The target was an ASCH domain-containing protein from unclassified Klosneuvirinae.

Target sequence: MDEKFQIHTMGVDERWFDAIACGKKTVEGRKWTETKKEIKVGDRIEFSFLEKKVVAVVMKINVYQGENALDKYIIGETLEKILPGVDTLEEARKIYLACLGKKGASEEEQMKSIDEIGMVGFHIAKI

Starting minibinder: MEELKRRYLRRIDKAEDKQELIDVLEEFADEVLAVARRNRRAIRRILRRMRRVLYRDSREDRYDHVVRALKRFVRSMP

Modelled complex:
């Protein structure tokens, strides 16, 4: 019986790479784009930073859509799992918008764009 | 290599946020290093510089600079 899984590559900043590698960050958050919809439970994500690699298995996938999707994601997954060491919703929002916010848009427009696209939390177990 | 470059240049043009550019860089780096038997040290040095540019928090006015720098990097690969 053949078990099939796909391997996906994701780049992450050093702070979050280290948190994944040590097991403190167990949820990776992205916009719920078409390419992210291809990631399934059982697939692997290879996280990369400066030639460092850590591979994790996708254990669970949570999707947050509609009004206030980014905030729903942050609250629903919790700061401890998504951004260990970050203490407030407002700081977390700033961190996510810096990377996931549509360029050329105001903060309000970036939040609205995310409401339309959605947020996904990939629950990961480091191998 | 020319098909690889063309594919990644299209992805850079379609990117709408910084995270997409970061993913492009890391994926392109993996493919280039998988093929390159030589010049690995030079390639790694350039990749490290590009990663520093991309991973910084950037203001809106630096996004176009990052796009141009990443395109130049992709085009420069042998």

Every structure here, and every gain, loss or tie, was computed rather than measured.

With the first round's E27Q, S58D and Y63F, the binder was predicted to bind far more avidly. On its second helix, Q27 kept the old contact with target T9 and added a hydrogen bond to that residue's backbone, perhaps because an amide can donate hydrogen bonds where a carboxylate cannot. Loop residue 58, previously without a steady partner, now touched target A98 and made a backbone hydrogen bond to target K103. On helix 4, F63 lay against that lysine as the tyrosine had. The mutations shared the credit, and all three entered the working design.

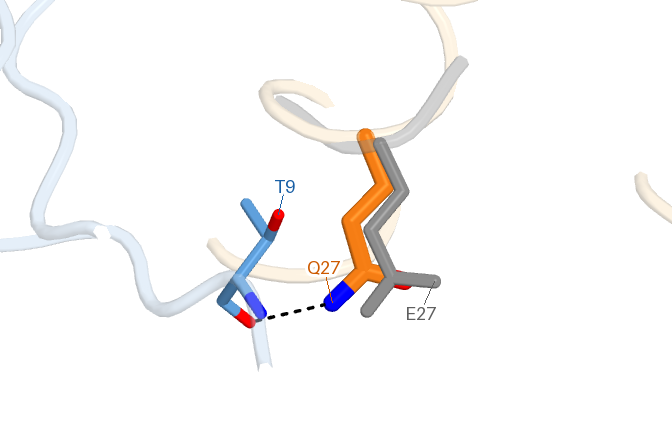
E27Q beside target T9, with the old side chain in gray, the new one in orange and the target in blue. Throughout, dashed lines are the polar contacts of just the one model drawn; the text follows the consensus of the predictions, so the two can differ.

Introduced into the working design, R52L produced a gain in predicted binding. This helix 3 position rested against target L50 before and after, and leucine plausibly made a better hydrophobic neighbor than a charged arginine. Binder E60 lost its hydrogen bond to the backbone of target G104, but R52L was carried forward.

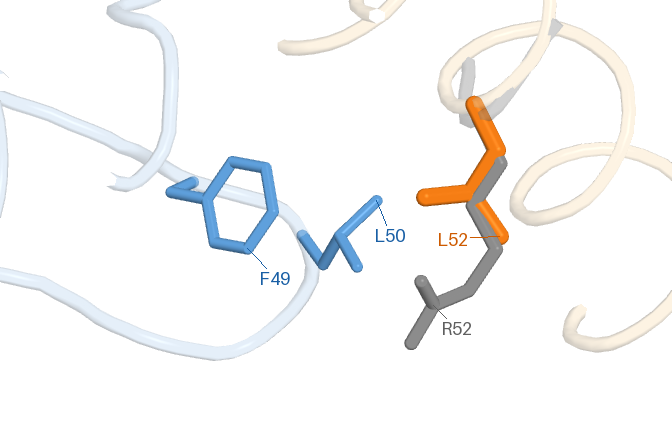
R52L with target F49 and L50.

Had E60A been adopted, the target would have been held more weakly, according to the prediction. E60, on helix 4, only grazed target K103 and G104, and alanine made no lasting contact. The acid may have offered a loose attraction to the lysine, though contacts also shifted elsewhere. E60 stayed.

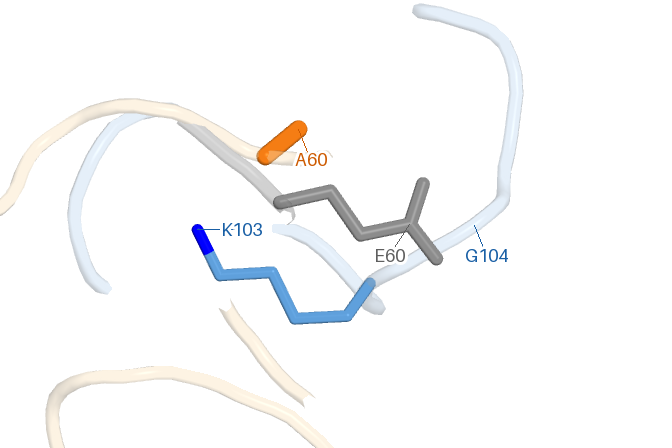
E60A near target K103 and G104.

Put simply, F63W made the modelled binder stick far less tightly. Tryptophan still lay against target K103, but binder R51 lost its salt bridge to target E51, and binder L52 came away from target L50. The larger ring may have nudged the binder out of position, and it was dropped.

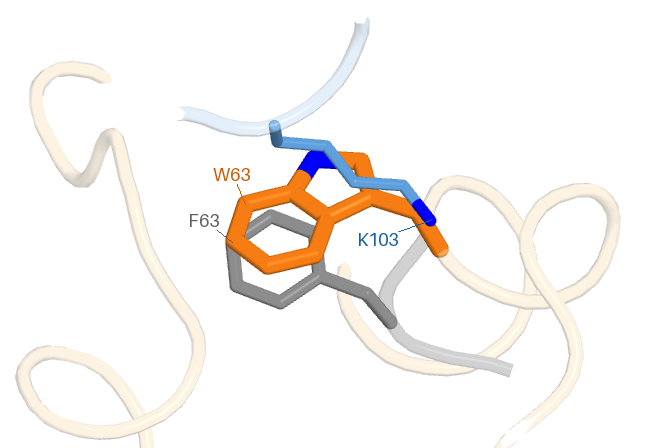
F63W beside target K103.

The short version for E16K, Q27L and E60Y: much worse predicted binding. In the binder's loop, E16 had touched target K102 and formed a backbone hydrogen bond with target K103, whereas K16 merely brushed K102. A positive charge was probably unwelcome beside those lysines. Leucine at 27 gave up the hydrogen bond to target T9, and tyrosine at 60 found no steady partner. None was kept.

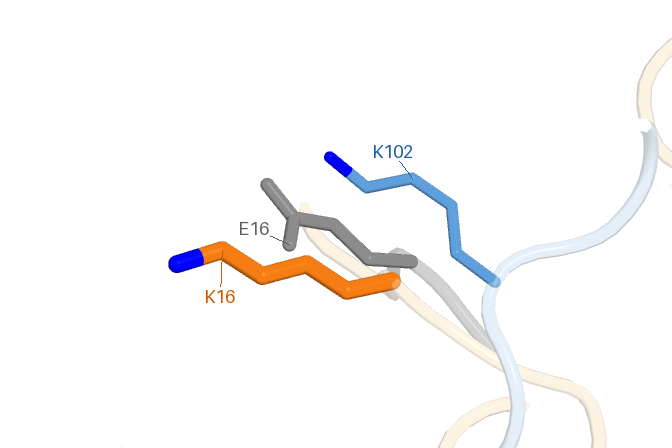
E16K next to target K102.

The binder bearing Q19N, R48E and F63M was predicted to stick far worse than the working design. On helix 2, the shorter N19 kept glutamine's packing but lost the hydrogen bond to the backbone of target G11. On helix 3, reversing the charge at 48 removed a salt bridge to target E51. Methionine at 63 still touched target K103. The blame could not be divided, and the set was discarded.

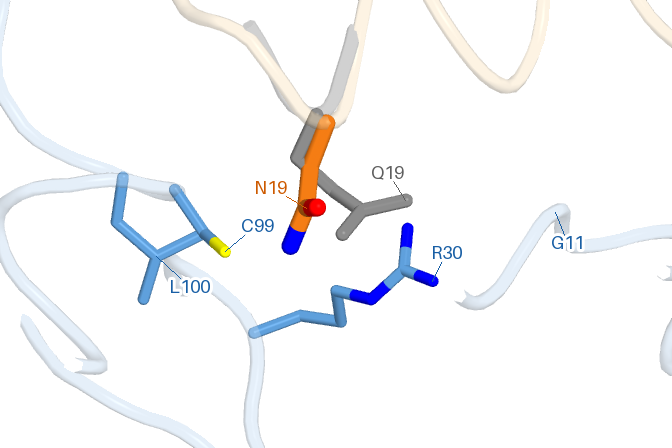
Q19N among target G11, R30, C99 and L100.

With R44M, L52G and Y55L, all on helix 3, the binder was expected to bind far less avidly. Y55 had covered target V12, D13 and F49 and hydrogen bonded to the backbone of target S48, while leucine reached only D13. Glycine at 52 left no side chain to meet target L50 and may also have loosened the helix. Methionine at 44 added a contact with that leucine, but the working design stood.

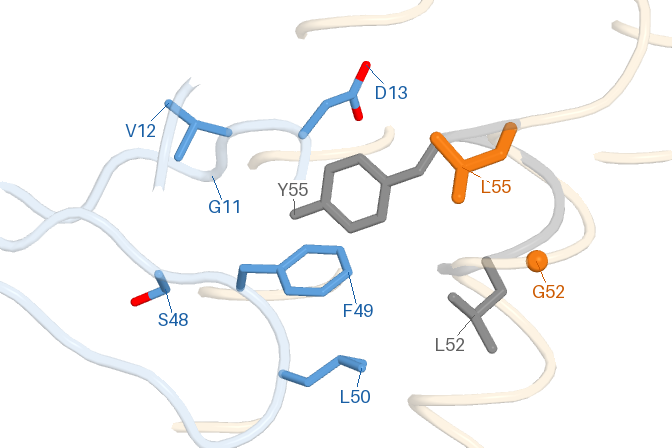
Y55L and L52G with target V12, D13, S48, F49 and L50.

Placed in the working design, N39G produced essentially no change in computed binding. Neither residue at this loop position made steady contact with the target, which fit the neutral result. The asparagine was retained.

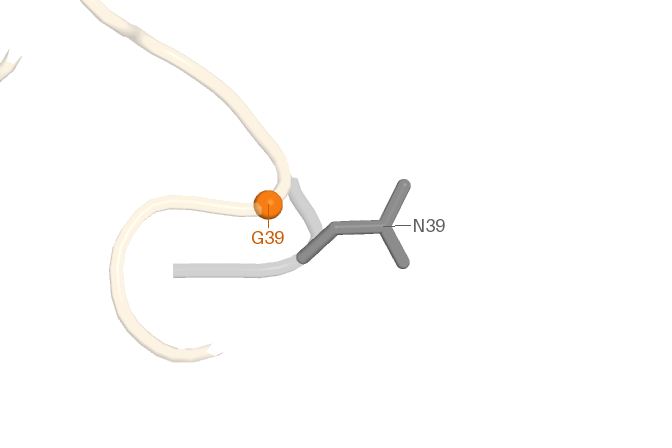
N39G, with no target residue close enough to be drawn.

With F63N in place, the prediction was that the target would be held far more weakly. The small, polar asparagine lost touch with target K103, suggesting that the phenyl ring had been a useful surface for the lysine's long hydrocarbon stem. Binder E16 also lost its contact with target K102. The mutation was left behind.

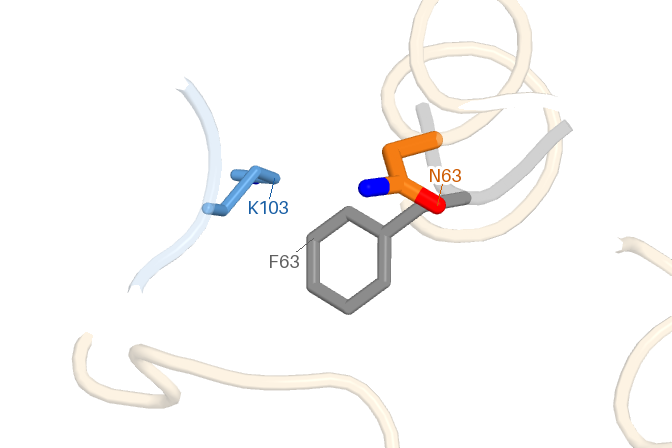
F63N near target K103.

In plain terms, F63Q made the binder stick far less tightly in the prediction. Glutamine did reach target K103, so contact alone was apparently not enough. As with asparagine, binder E26 lost its hydrogen bond to the backbone of target L50, and binder R48 its salt bridge to target E51. Phenylalanine stayed, its size and shape perhaps helping to seat the whole binder.

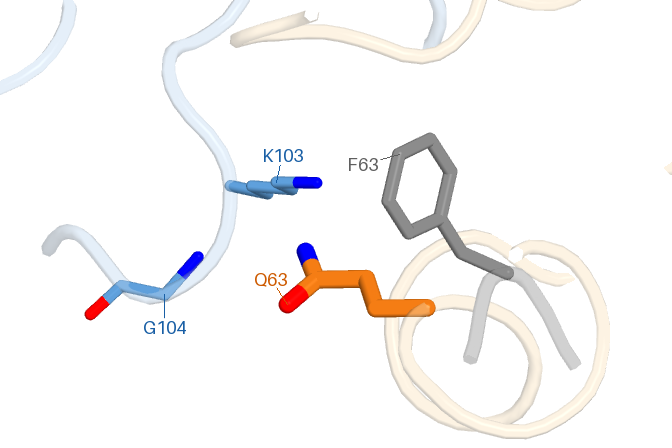
F63Q with target K103 and G104.

The verdict on R48Q, Y55F and E60Y: much weaker expected binding. Neutral Q48 lost the salt bridge to target E51 and scarcely met target L50. Without the tyrosine hydroxyl, binder F55 made no hydrogen bond to target S48, and it also slipped off target F49. Tyrosine at 60 again found nothing to hold. Any of these could have contributed, and all were set aside.

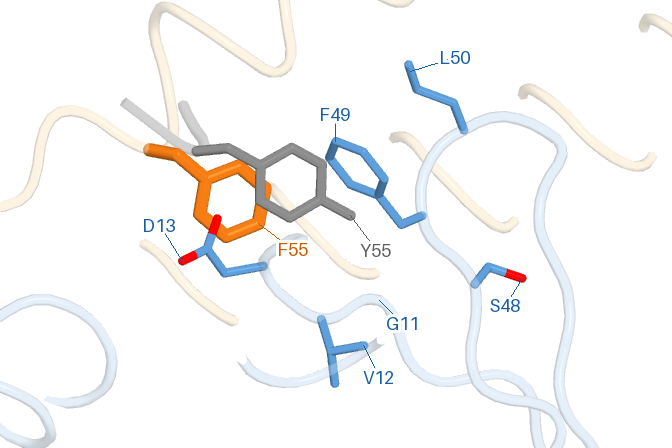
Y55F amid target V12, D13, S48 and F49.

The binder carrying R48I was predicted to stick about as well as the working design. Isoleucine kept the packing against target L50 while giving up the salt bridge to target E51, so that bridge appeared dispensable. The hydrogen bond from binder Y55 to target S48 also vanished without evident cost. With nothing gained, R48 remained.

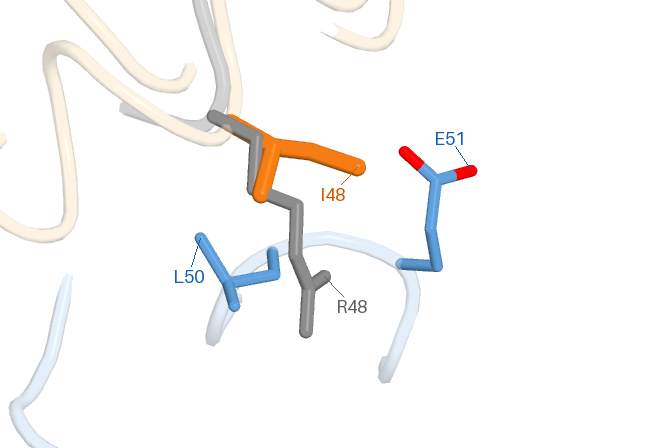
R48I beside target L50 and E51.

With K18M, E26I and Y55L, the modelled binder bound far less avidly. On helix 2, M18 preserved lysine's contacts with target C99, while I26 still touched target S48 but could not hydrogen bond to the backbone of target L50. Leucine at 55 only skimmed target D13, once more abandoning most of the tyrosine's patch. This round did not isolate the cause, and none of its mutations was adopted.

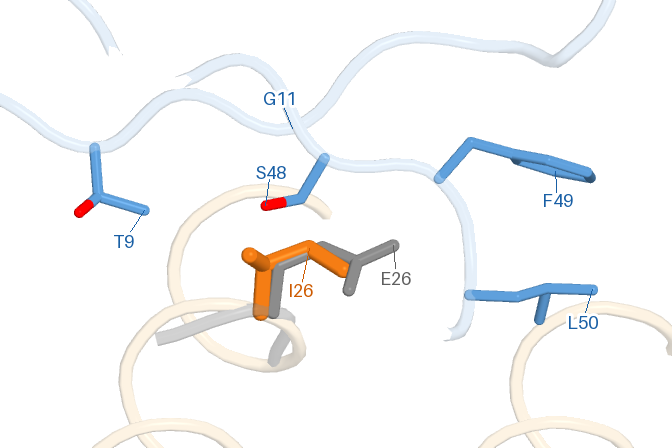
E26I with target T9, G11, S48 and L50.

Added to the working design, K18V produced no appreciable change in predicted binding. Valine sat against target C99 and kept the hydrogen bond to it. That bond ran between backbones, which probably explained why the side chain could be swapped. K18 was left in place.

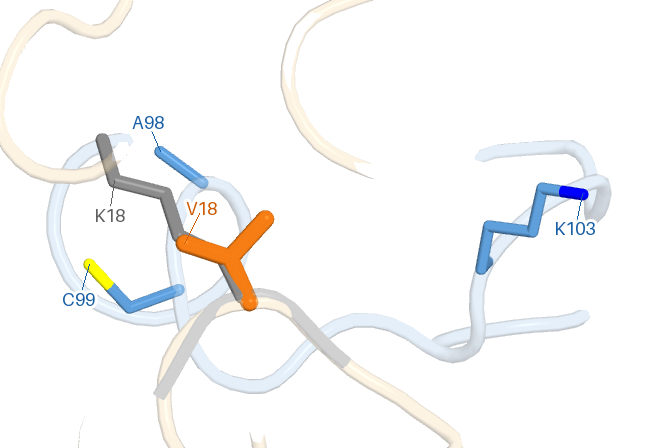
K18V near target A98, C99 and K103.

Had K18E been adopted, the target would have been held about equally tightly, by the computed estimate. Glutamate kept the backbone bond to target C99 and formed a salt bridge with target K103, while binder R56 paired with target D13 and E14. These additions brought no clear benefit, possibly because exposed charges are already well satisfied by water. The working design did not change.

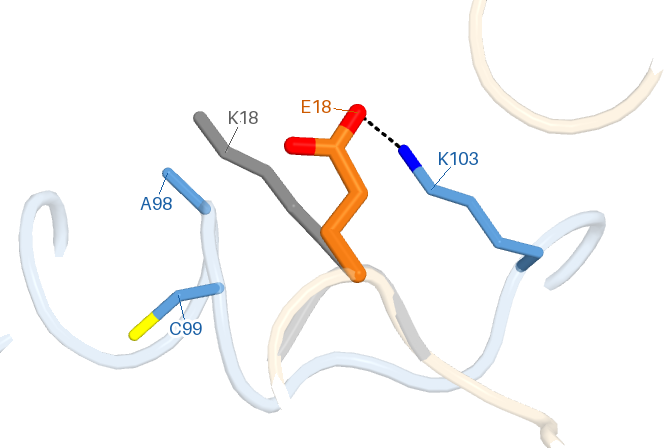
K18E alongside target A98, C99 and K103.

Simply put, Q27R, D30R and A36F together made the predicted grip far weaker. On helix 2, arginine at 30 turned a like-charge encounter with target E46 into a salt bridge, but did the reverse with target K53. Arginine at 27 lost the hydrogen bond to target T9 and hardly touched it, and the binder's loop residue F36 made no steady contact. All three were dropped.

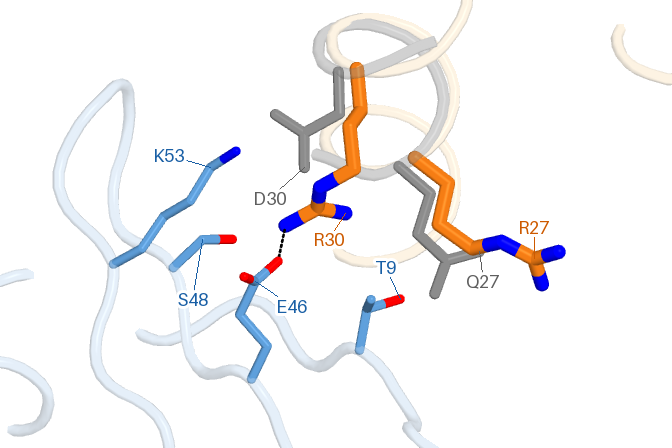
D30R and Q27R with target T9, E46, S48 and K53.

The short version for I22V: worse predicted binding. Both residues at this helix 2 position rested on target G11, so the contacts did not explain the loss. Glycine leaves its backbone exposed, and isoleucine's extra carbon may have covered it more snugly. I22 was kept.

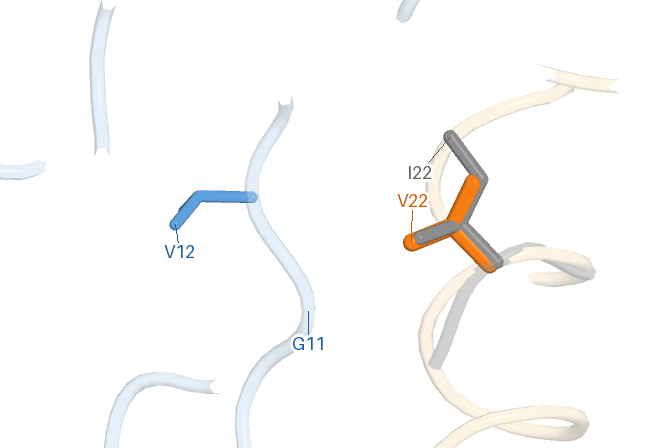
I22V beside target G11 and V12.

The binder bearing K18L, Q19F and Y55L was expected to stick far worse than the working design. It could not be placed reliably on the target, so its new contacts were unknown. The mutations removed binder Q19, which had bonded to target G11, and binder Y55, which had covered the patch around target V12, but neither could be singled out. The set was rejected.

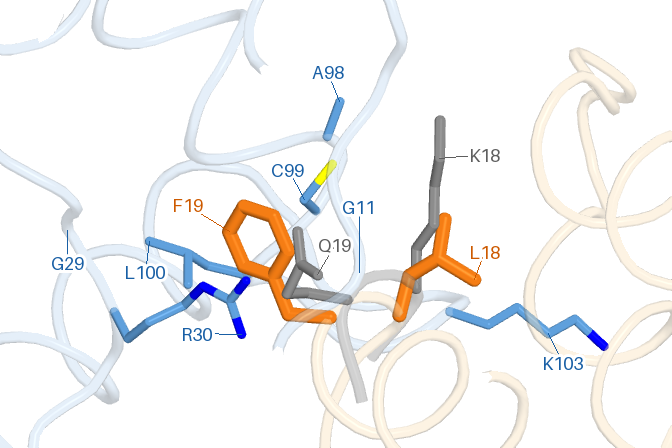
Q19F and K18L with target G11, R30, C99, L100 and K103.

With D23E, the binder was predicted to bind far less avidly. On helix 2, aspartate had both hydrogen bonded to the backbone of target G11 and paired with target R30. The longer glutamate paired with target R30 and K36 but lost the backbone bond, and binder Q19 and E26 lost contacts too. Reach apparently mattered as well as charge, and D23 stayed.

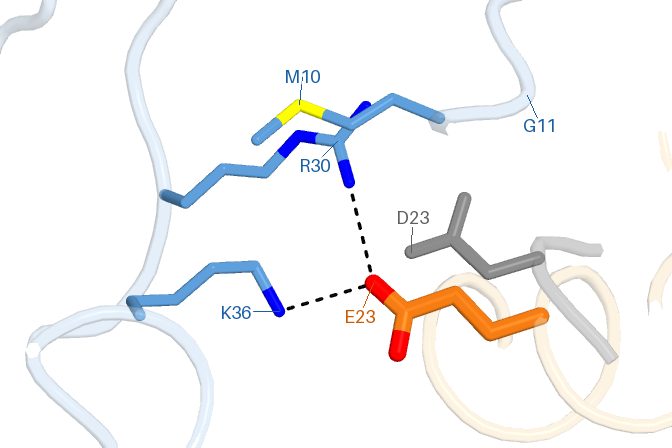
D23E among target M10, G11, R30 and K36.

The best design overall was therefore the one from round two, carrying E27Q, R52L, S58D and Y63F. Its interface was modelled with confidence, and its predicted binding was far better than that of the starting design.

Final sequence: MEELKRRYLRRIDKAEDKQELIDVLEQFADEVLAVARRNRRAIRRILRRMRLVLYRDDREDRFDHVVRALKRFVRSMP

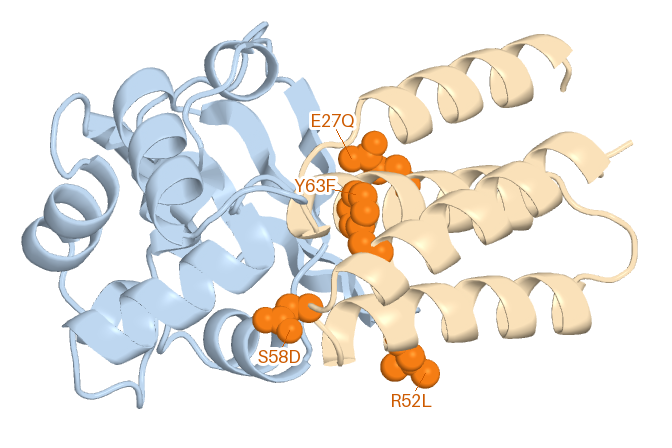
The final complex, with the target in pale blue, the binder in pale orange and the side chains that differ from the start as orange spheres.

For this target, the predictions favored a binder whose helix 2 fit closely along target T9 to G11. That meant glutamine at binder positions 19 and 27 and aspartate at 23 to bond with the target's backbone, with isoleucine at 22 for packing. The evidence was clearest at 22 and 23, where a difference of one carbon hurt. On helix 3, they favored leucine at 52 against target L50, and tyrosine at 55 across target V12, D13 and F49, although that tyrosine was only ever replaced alongside other mutations. Around target K103, they favored phenylalanine at binder position 63, with acids at 16, 58 and 60, of which only E60 was tested alone.

Binder positions 18, 39 and 48 tolerated the single mutations tried. The changes to avoid, judging by predicted binding, were shortening I22, lengthening D23, trimming E60 to alanine and giving position 63 a bulkier or polar side chain. Extra salt bridges were a poor guide to improvement, and the predictions appeared to favor side chains of suitable length and shape over more pairs of charges.